The target is a MarR family transcriptional regulator from Burkholderiales, possibly a single domain of it.

Target sequence: MKSEDENLPHSEFRLKDWRNARFVFLGNKLTLALAEMYEAEFDLSQTEWRIIAAVAEHAPMSAKDLAEFIVIDIFSITRATSALVKRGLLTRRVNQQDRRKIELRLSARGRKVYDQIVPVALAVERAVFSVLSKNESNQLDHILLKLEEHIGQLLTPDRSWKSFVADPKS

Starting minibinder: NEEVTREFEELLREMGRFAERLAREAEEAERRGGDASELRRETRRAIRLRGLVARIFEAYQEIQARQ

Predicted starting complex, target first:
């Protein structure tokens, strides 16, 4: 045995066993399965597709609404929405009650793009998740909802790393 | 599994109807002397996307046959 490590506390750490990394790796694989298609057929980035999908379901939306819904920084949202408006896939309207608020909606062309991608997205999802039994699929949905709710409470926008160490007894 | 097979078949039928509708709209525009070039491009894309879903379904069926 040629190890100089004396069983340091982190010597048993495995990236493949770290649950956070497993979610990231699965998410990346799922994202790539659909992205190759919408990049090739519609010249859309992943951020642009996610904006189209969010607006299709929840219009009208502001850039702030999108940043929170998609969980991405506001500058990336602003760049992507500007590009989609230039391409005629989104429309922009100033809110009449608050002129600093810009409302986004799908154009007719944006709706047609969305309606063509959705069937492919459903096919990919169905093929990937078909390995789960009906019971496993229901349990997964329940677990995901629990985690989403807990993370939303624990990791609020006004929390920082310092907030977790400010009261060691909490 | 039979539920997954039915869902793929429903998707393929819906995508086929969409492509046929676009093709009819293109023919109508041409009969009126209009430019149907964008509709023809959209129709070809709709056909390609249906083909992609069909190949995903074939891949799923191959995996099922090995299990």

All structures and outcomes described here are computed predictions that no experiment has verified.

The first design, Glu3Leu/Glu7Lys/Phe8Met/Leu49Met, gives a predicted loss of affinity. In binder helix 1, Glu7 forms a salt bridge with target Arg126, so lysine there replaces attraction with like charge. Met8 keeps target Ala123 but misses Ala127, which phenylalanine reaches. In helix 2, Met49 trades target Glu41 for Ile117, while position 3 has no lasting contact either way. The charge reversal is a plausible cause, though not an isolated one. The starting design remains the parent, the best so far.

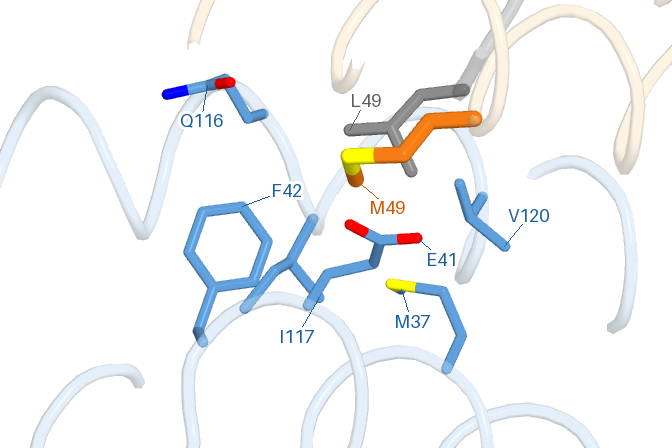
Leu49Met beside target Met37, Glu41, Phe42, Gln116, Ile117 and Val120, with the old side chain gray, the new one orange and the target blue. The close-ups each come from a single predicted structure, whose polar contacts are dashed; the description keeps to bonds found in a majority of the models.

With Phe18Val/Glu38Asp/Glu42Met/Leu49Val, predicted affinity falls. Binder Leu49 spans target Met37, Glu41, Phe42, Gln116 and Val120, whereas the shorter valine reaches only Phe42 and Val120. Val18 also loses target Gln116. Asp38 gains a salt bridge to target Arg109, and Met42 meets Arg109, Lys112 and Gln116, but the lost packing apparently outweighs these additions.

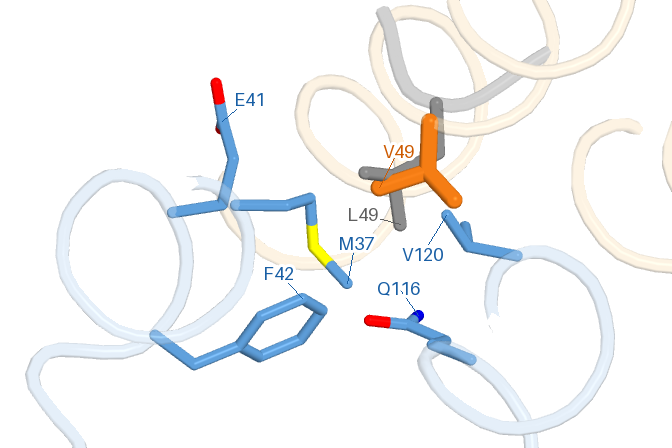
Leu49Val with target Met37, Glu41, Phe42, Gln116 and Val120.

Phe18Met/Arg24Glu/Ala36Gly/Ser37Asp is predicted to be tolerated, without improving on the parent. Met18 preserves the contact with target Gln116 and adds Asp115, suggesting that a flexible hydrophobic chain can stand in for the ring. The other swaps lie away from the target.

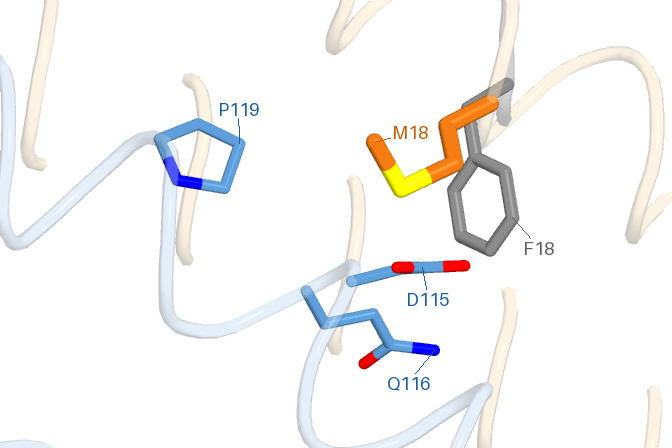
Phe18Met with target Asp115, Gln116 and Pro119.

Met15His/Phe18Arg/Glu20Ala/Glu58Arg is predicted to be severely damaging. The model cannot place this binder reliably, so its new contacts are unknown. In the parent, Met15 rests on target Pro119 and Phe18 on Gln116, while positions 20 and 58 are outside the interface. Putting polar groups at both packing positions may be what disrupts the fit.

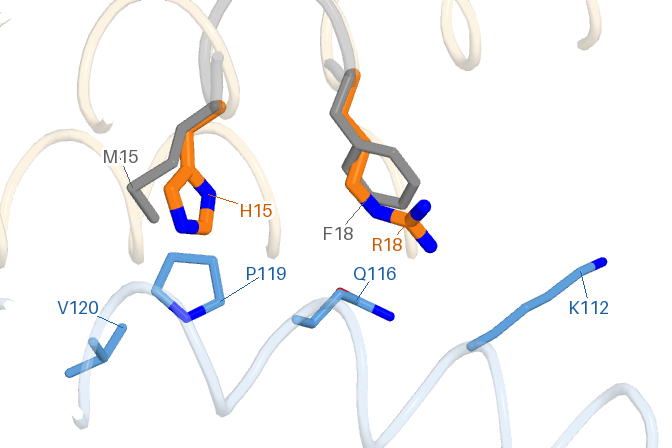
Met15His/Phe18Arg with target Lys112, Gln116, Pro119 and Val120.

Ile63Arg is expected to enhance affinity. Near the end of binder helix 2, isoleucine makes no stable contact, and arginine only grazes target Ala127. A salt bridge also appears farther away, between binder Glu42 and target Lys112. The local contact is too light to explain the gain well, but the swap stands alone and earns the credit. This design becomes the parent.

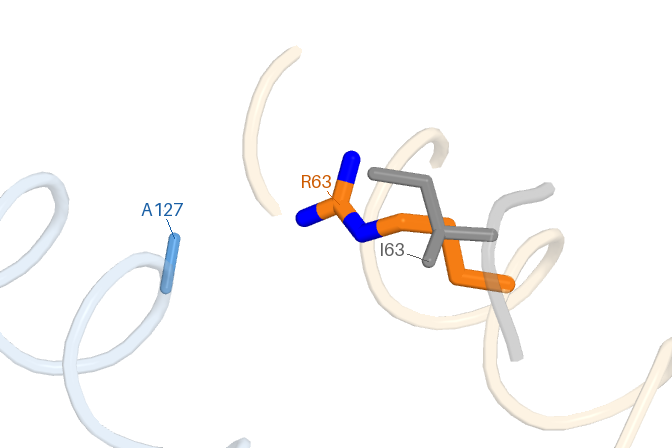
Ile63Arg with target Ala127.

Phe8Ile/Glu25Ile/Arg45Ser/Ala46Asn brings a large predicted loss, with no dependable binding arrangement. The parent's Phe8 covers target Ala123, Arg126 and Ala127. Its Arg45 lies against target Glu41 and Phe42 and hydrogen-bonds to the Glu41 backbone, a reach that serine lacks. Binder Glu25 and Ala46 merely brush target Lys112 and Gln116, respectively, so the swaps at 8 and 45 are the likelier causes.

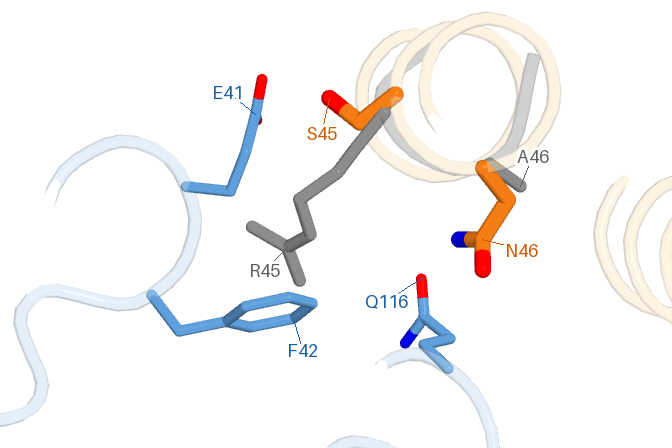
Arg45Ser/Ala46Asn, overlaid on the parent's pose, with target Glu41, Phe42 and Gln116.

Predicted affinity falls sharply for Leu11Ile/Glu42Ser/Arg45Leu/Tyr60Phe. Much of the packing survives: Ile11 still meets target Pro119, Leu122 and Ala123, Phe60 meets Ser130, and Leu45 meets Glu41 and Phe42. Leucine, however, cannot make arginine's hydrogen bond to the target Glu41 backbone. Ser42 gives up the salt bridge to target Lys112, gaining a backbone hydrogen bond with Gln116. The missing polar interactions may matter, although altered shape at 11 or the lost hydroxyl at 60 could contribute.

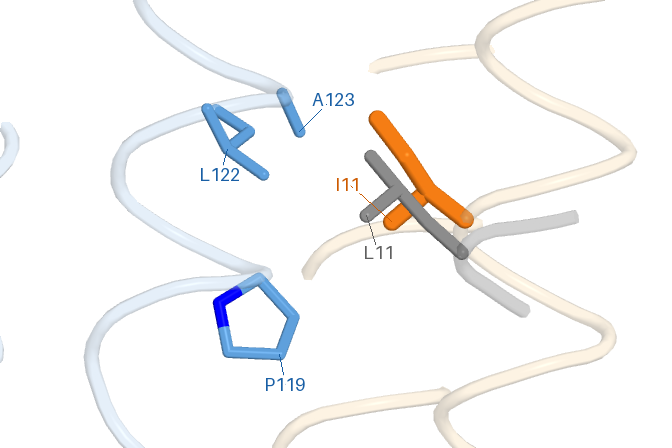
Leu11Ile with target Pro119, Leu122 and Ala123.

Glu25Gln leaves predicted affinity essentially unchanged. The glutamate in binder helix 1 only skims target Lys112, and glutamine makes no persistent contact. This charge seems to add little, and the parent is retained.

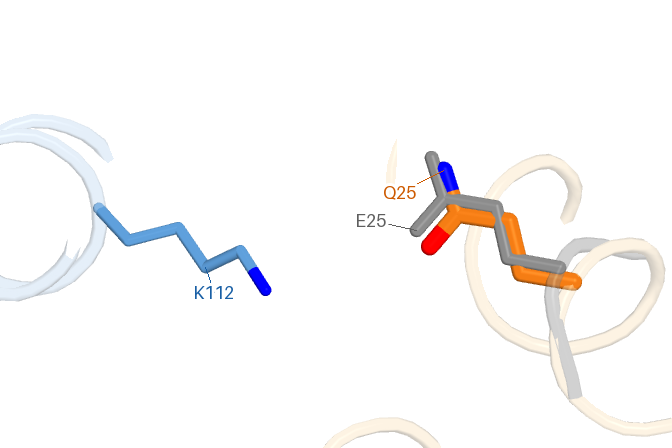
Glu25Gln with target Lys112.

Leu22Tyr/Glu42Phe yields a predicted gain. Binder Leu22 hardly reaches target Lys112, but tyrosine lies against both Lys112 and Gln116. On helix 2, the new Phe42 exchanges the Lys112 salt bridge for packing with target Arg109, Lys112, Val113 and Gln116, plus a backbone hydrogen bond with Gln116. Nearby, binder Phe18 shifts from target Gln116 to Asp115, and binder Arg45 picks up Gln116. Lysine and arginine have long hydrocarbon stems, which probably explains why aromatic rings suit this charged patch. Both swaps enter the parent, their separate contributions unknown.

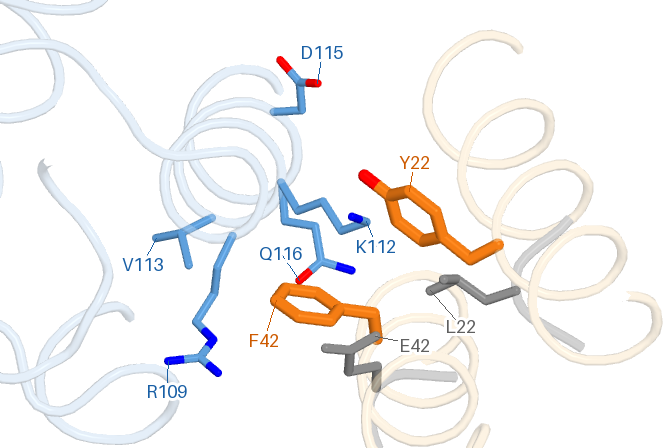
Leu22Tyr/Glu42Phe with target Arg109, Lys112, Val113, Asp115 and Gln116.

Tyr22Leu/Arg24Glu/Gly34Glu/Phe42Glu is expected to reduce affinity. Leu22 loses hold of the target, and Glu42 recovers its salt bridge to target Lys112 at the cost of the ring's broad contact. Positions 24 and 34 stay clear of the interface. The reversal supports the inference that covering this patch is worth more than pairing with its charge.

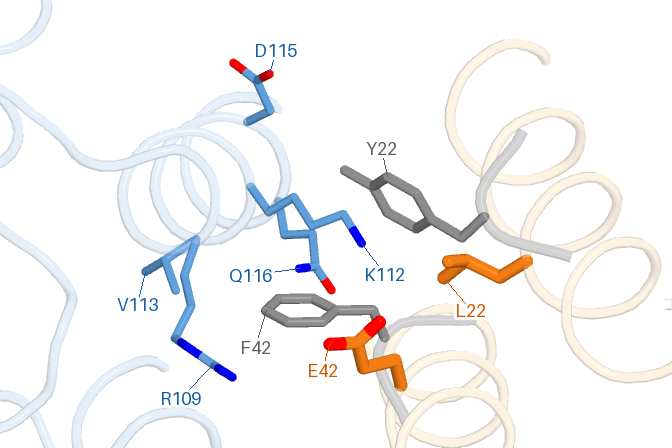
Tyr22Leu/Phe42Glu with target Arg109, Lys112, Val113, Asp115 and Gln116.

Phe18Leu/Ala29Leu/Gly34Glu/Phe57Tyr is predicted to be advantageous. Leu18 contacts both target Asp115 and Gln116, where the parent's ring reaches only Asp115. Binder Phe8 also picks up target Ala127, and Leu39 meets Lys112. Leucine may fit better beside Tyr22, but the swaps at 29, 34 and 57, though off the interface, could act through the binder's fold. The whole set is carried forward.

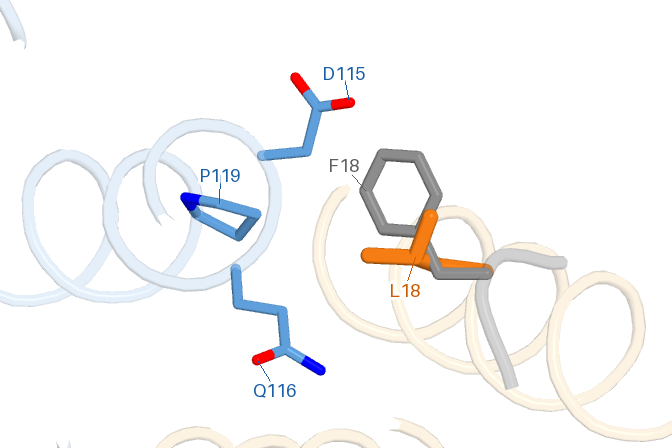
Phe18Leu with target Asp115, Gln116 and Pro119.

Val4Ile/Arg31Ala is predicted to be neutral. At the start of binder helix 1, Val4 sits against target Ser130, and the longer isoleucine also reaches Arg126. Position 31 contacts the target in neither form. The added packing brings no evident benefit.

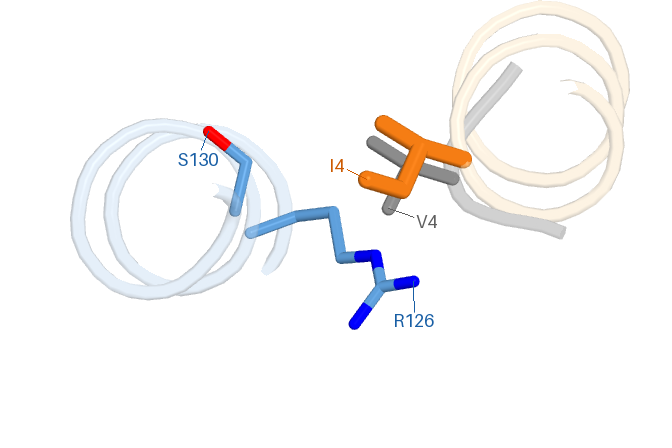
Val4Ile with target Arg126 and Ser130.

For Val4Ile/Ala59Arg, predicted affinity holds level. Ile4 again extends from target Ser130 to Arg126, while binder Arg59, like the alanine it replaces, finds no partner on the target.

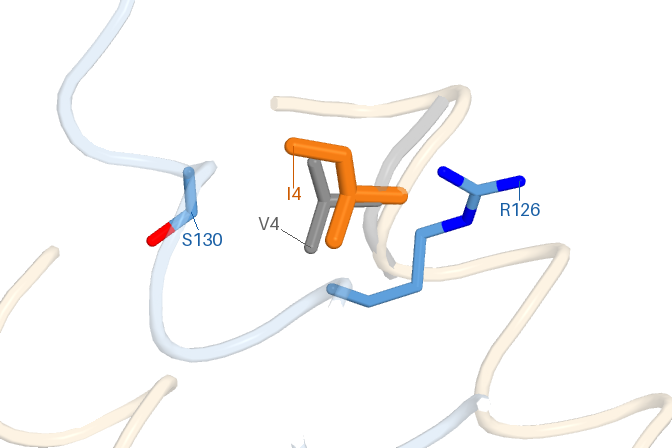
Val4Ile near target Arg126 and Ser130.

Val4Ile alone gives neither a predicted gain nor a loss. Here isoleucine touches only target Ser130, as valine does, so its contact with Arg126 appears marginal. The parent keeps Val4.

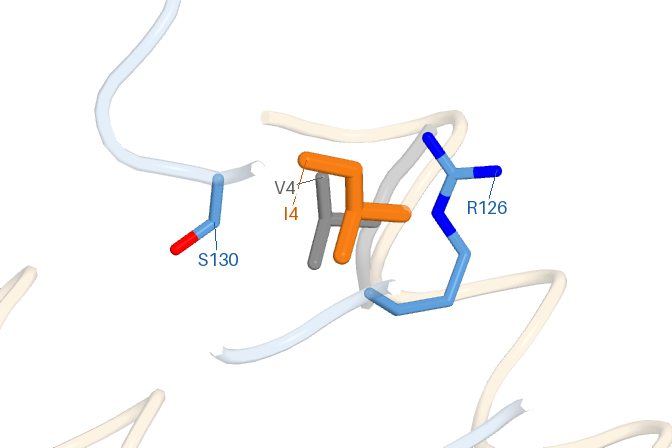
Val4Ile alongside target Arg126 and Ser130.

Arg48Asn/Arg63Phe is predicted to be damaging. Short, neutral asparagine loses the salt bridge from binder helix 2 to target Glu41, and binder Leu49 also parts from Glu41. Phe63 drops the light contact with target Ala127, and binder Phe42 loses its backbone hydrogen bond with Gln116. The broken salt bridge is an obvious candidate, but the design also removes Arg63, itself a predicted gain.

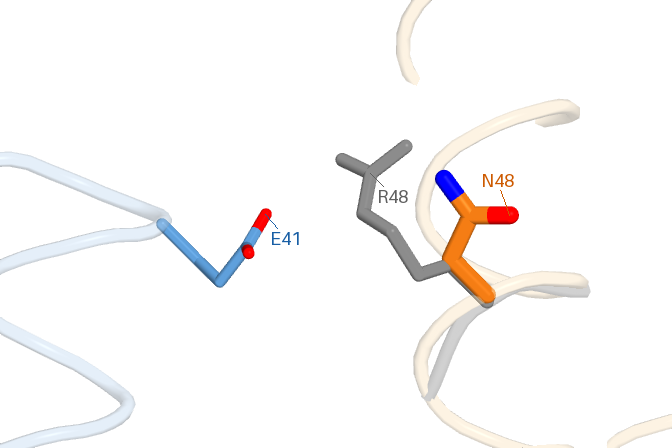
Arg48Asn with target Glu41.

Leu49Thr/Tyr60Leu results in a predicted loss. Like valine, Thr49 keeps only target Phe42 and Val120, giving up Met37, Glu41 and Gln116, and it brings a hydroxyl into a largely hydrophobic site. Leu60 meets target Ala127 instead of Ser130, while binder Phe8 loses Ala127. Underfilling at 49 is a likely contributor.

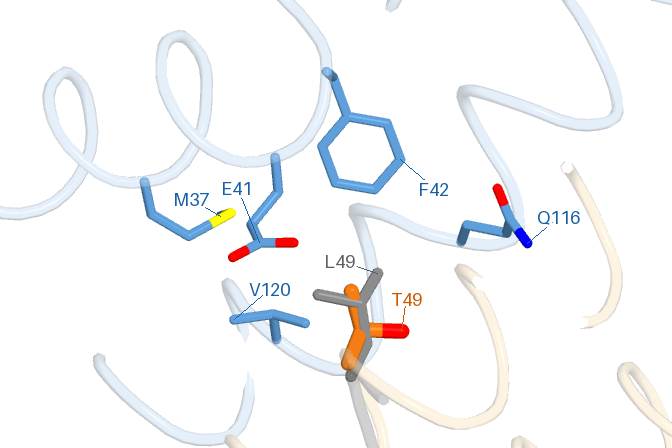
Leu49Thr with target Met37, Glu41, Phe42, Gln116 and Val120.

Gln64Glu is predicted to be tolerated, with no appreciable gain. Neither residue at this position near the binder's C terminus engages the target, so the added charge probably has little to act on. The parent stands.

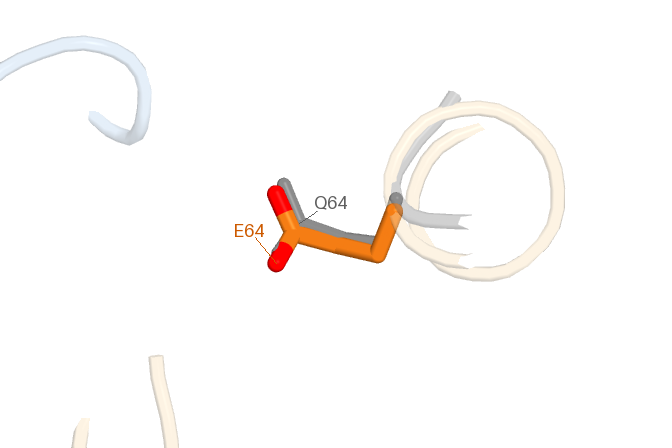
Gln64Glu, with no target residue close enough to be drawn.

The best design overall carries Phe18Leu/Leu22Tyr/Ala29Leu/Gly34Glu/Glu42Phe/Phe57Tyr/Ile63Arg. It shows a large predicted gain over the start, and its interface is modelled with confidence.

Final sequence: NEEVTREFEELLREMGRLAERYAREAEELERRGEDASELRRFTRRAIRLRGLVARIYEAYQERQARQ

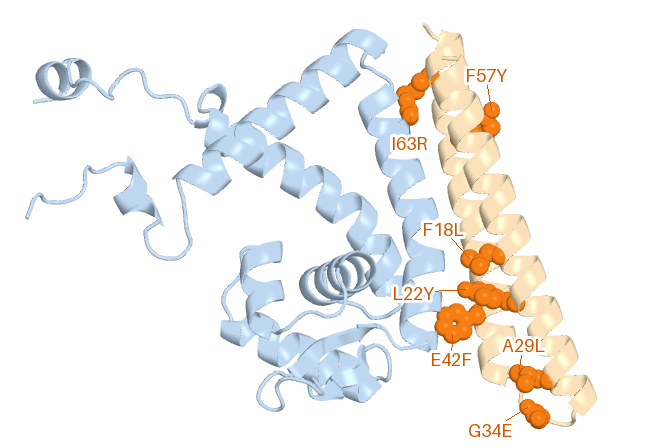
The final complex, with the target pale blue, the binder pale orange and side chains that differ from the start as orange spheres.

The predictions favor a binder whose two helices lay hydrophobic side chains along target Pro119, Val120, Leu122, Ala123 and Ala127. Binder Phe8, Leu11, Met15, Val53 and Ile56 cover this strip, and Leu49 links it to target Met37 and Phe42. Every design replacing Leu49 with methionine, valine or threonine has lower predicted affinity, though always alongside other swaps. Around target Arg109, Lys112, Val113 and Gln116, the model prefers the aromatic pair of binder Tyr22 and Phe42. Leucine or methionine can serve at neighboring position 18, and Val4 and Tyr60 cover target Ser130.

Complementary charges border this packing. Binder Arg45 and Arg48 engage target Glu41, with Arg45 also bonding to its backbone, and binder Glu7 pairs with target Arg126. The final model adds salt bridges from binder Glu3 to target Lys134 and from binder Glu38 to target Arg109. Arginine is favored at binder position 63 despite its slight contact. Since most swaps come in groups, the cautions are inferences: avoid a positive charge facing target Arg126, polar residues at binder positions 15 and 18, smaller side chains at 8 and 49, and removal of the arginines at 45 and 48.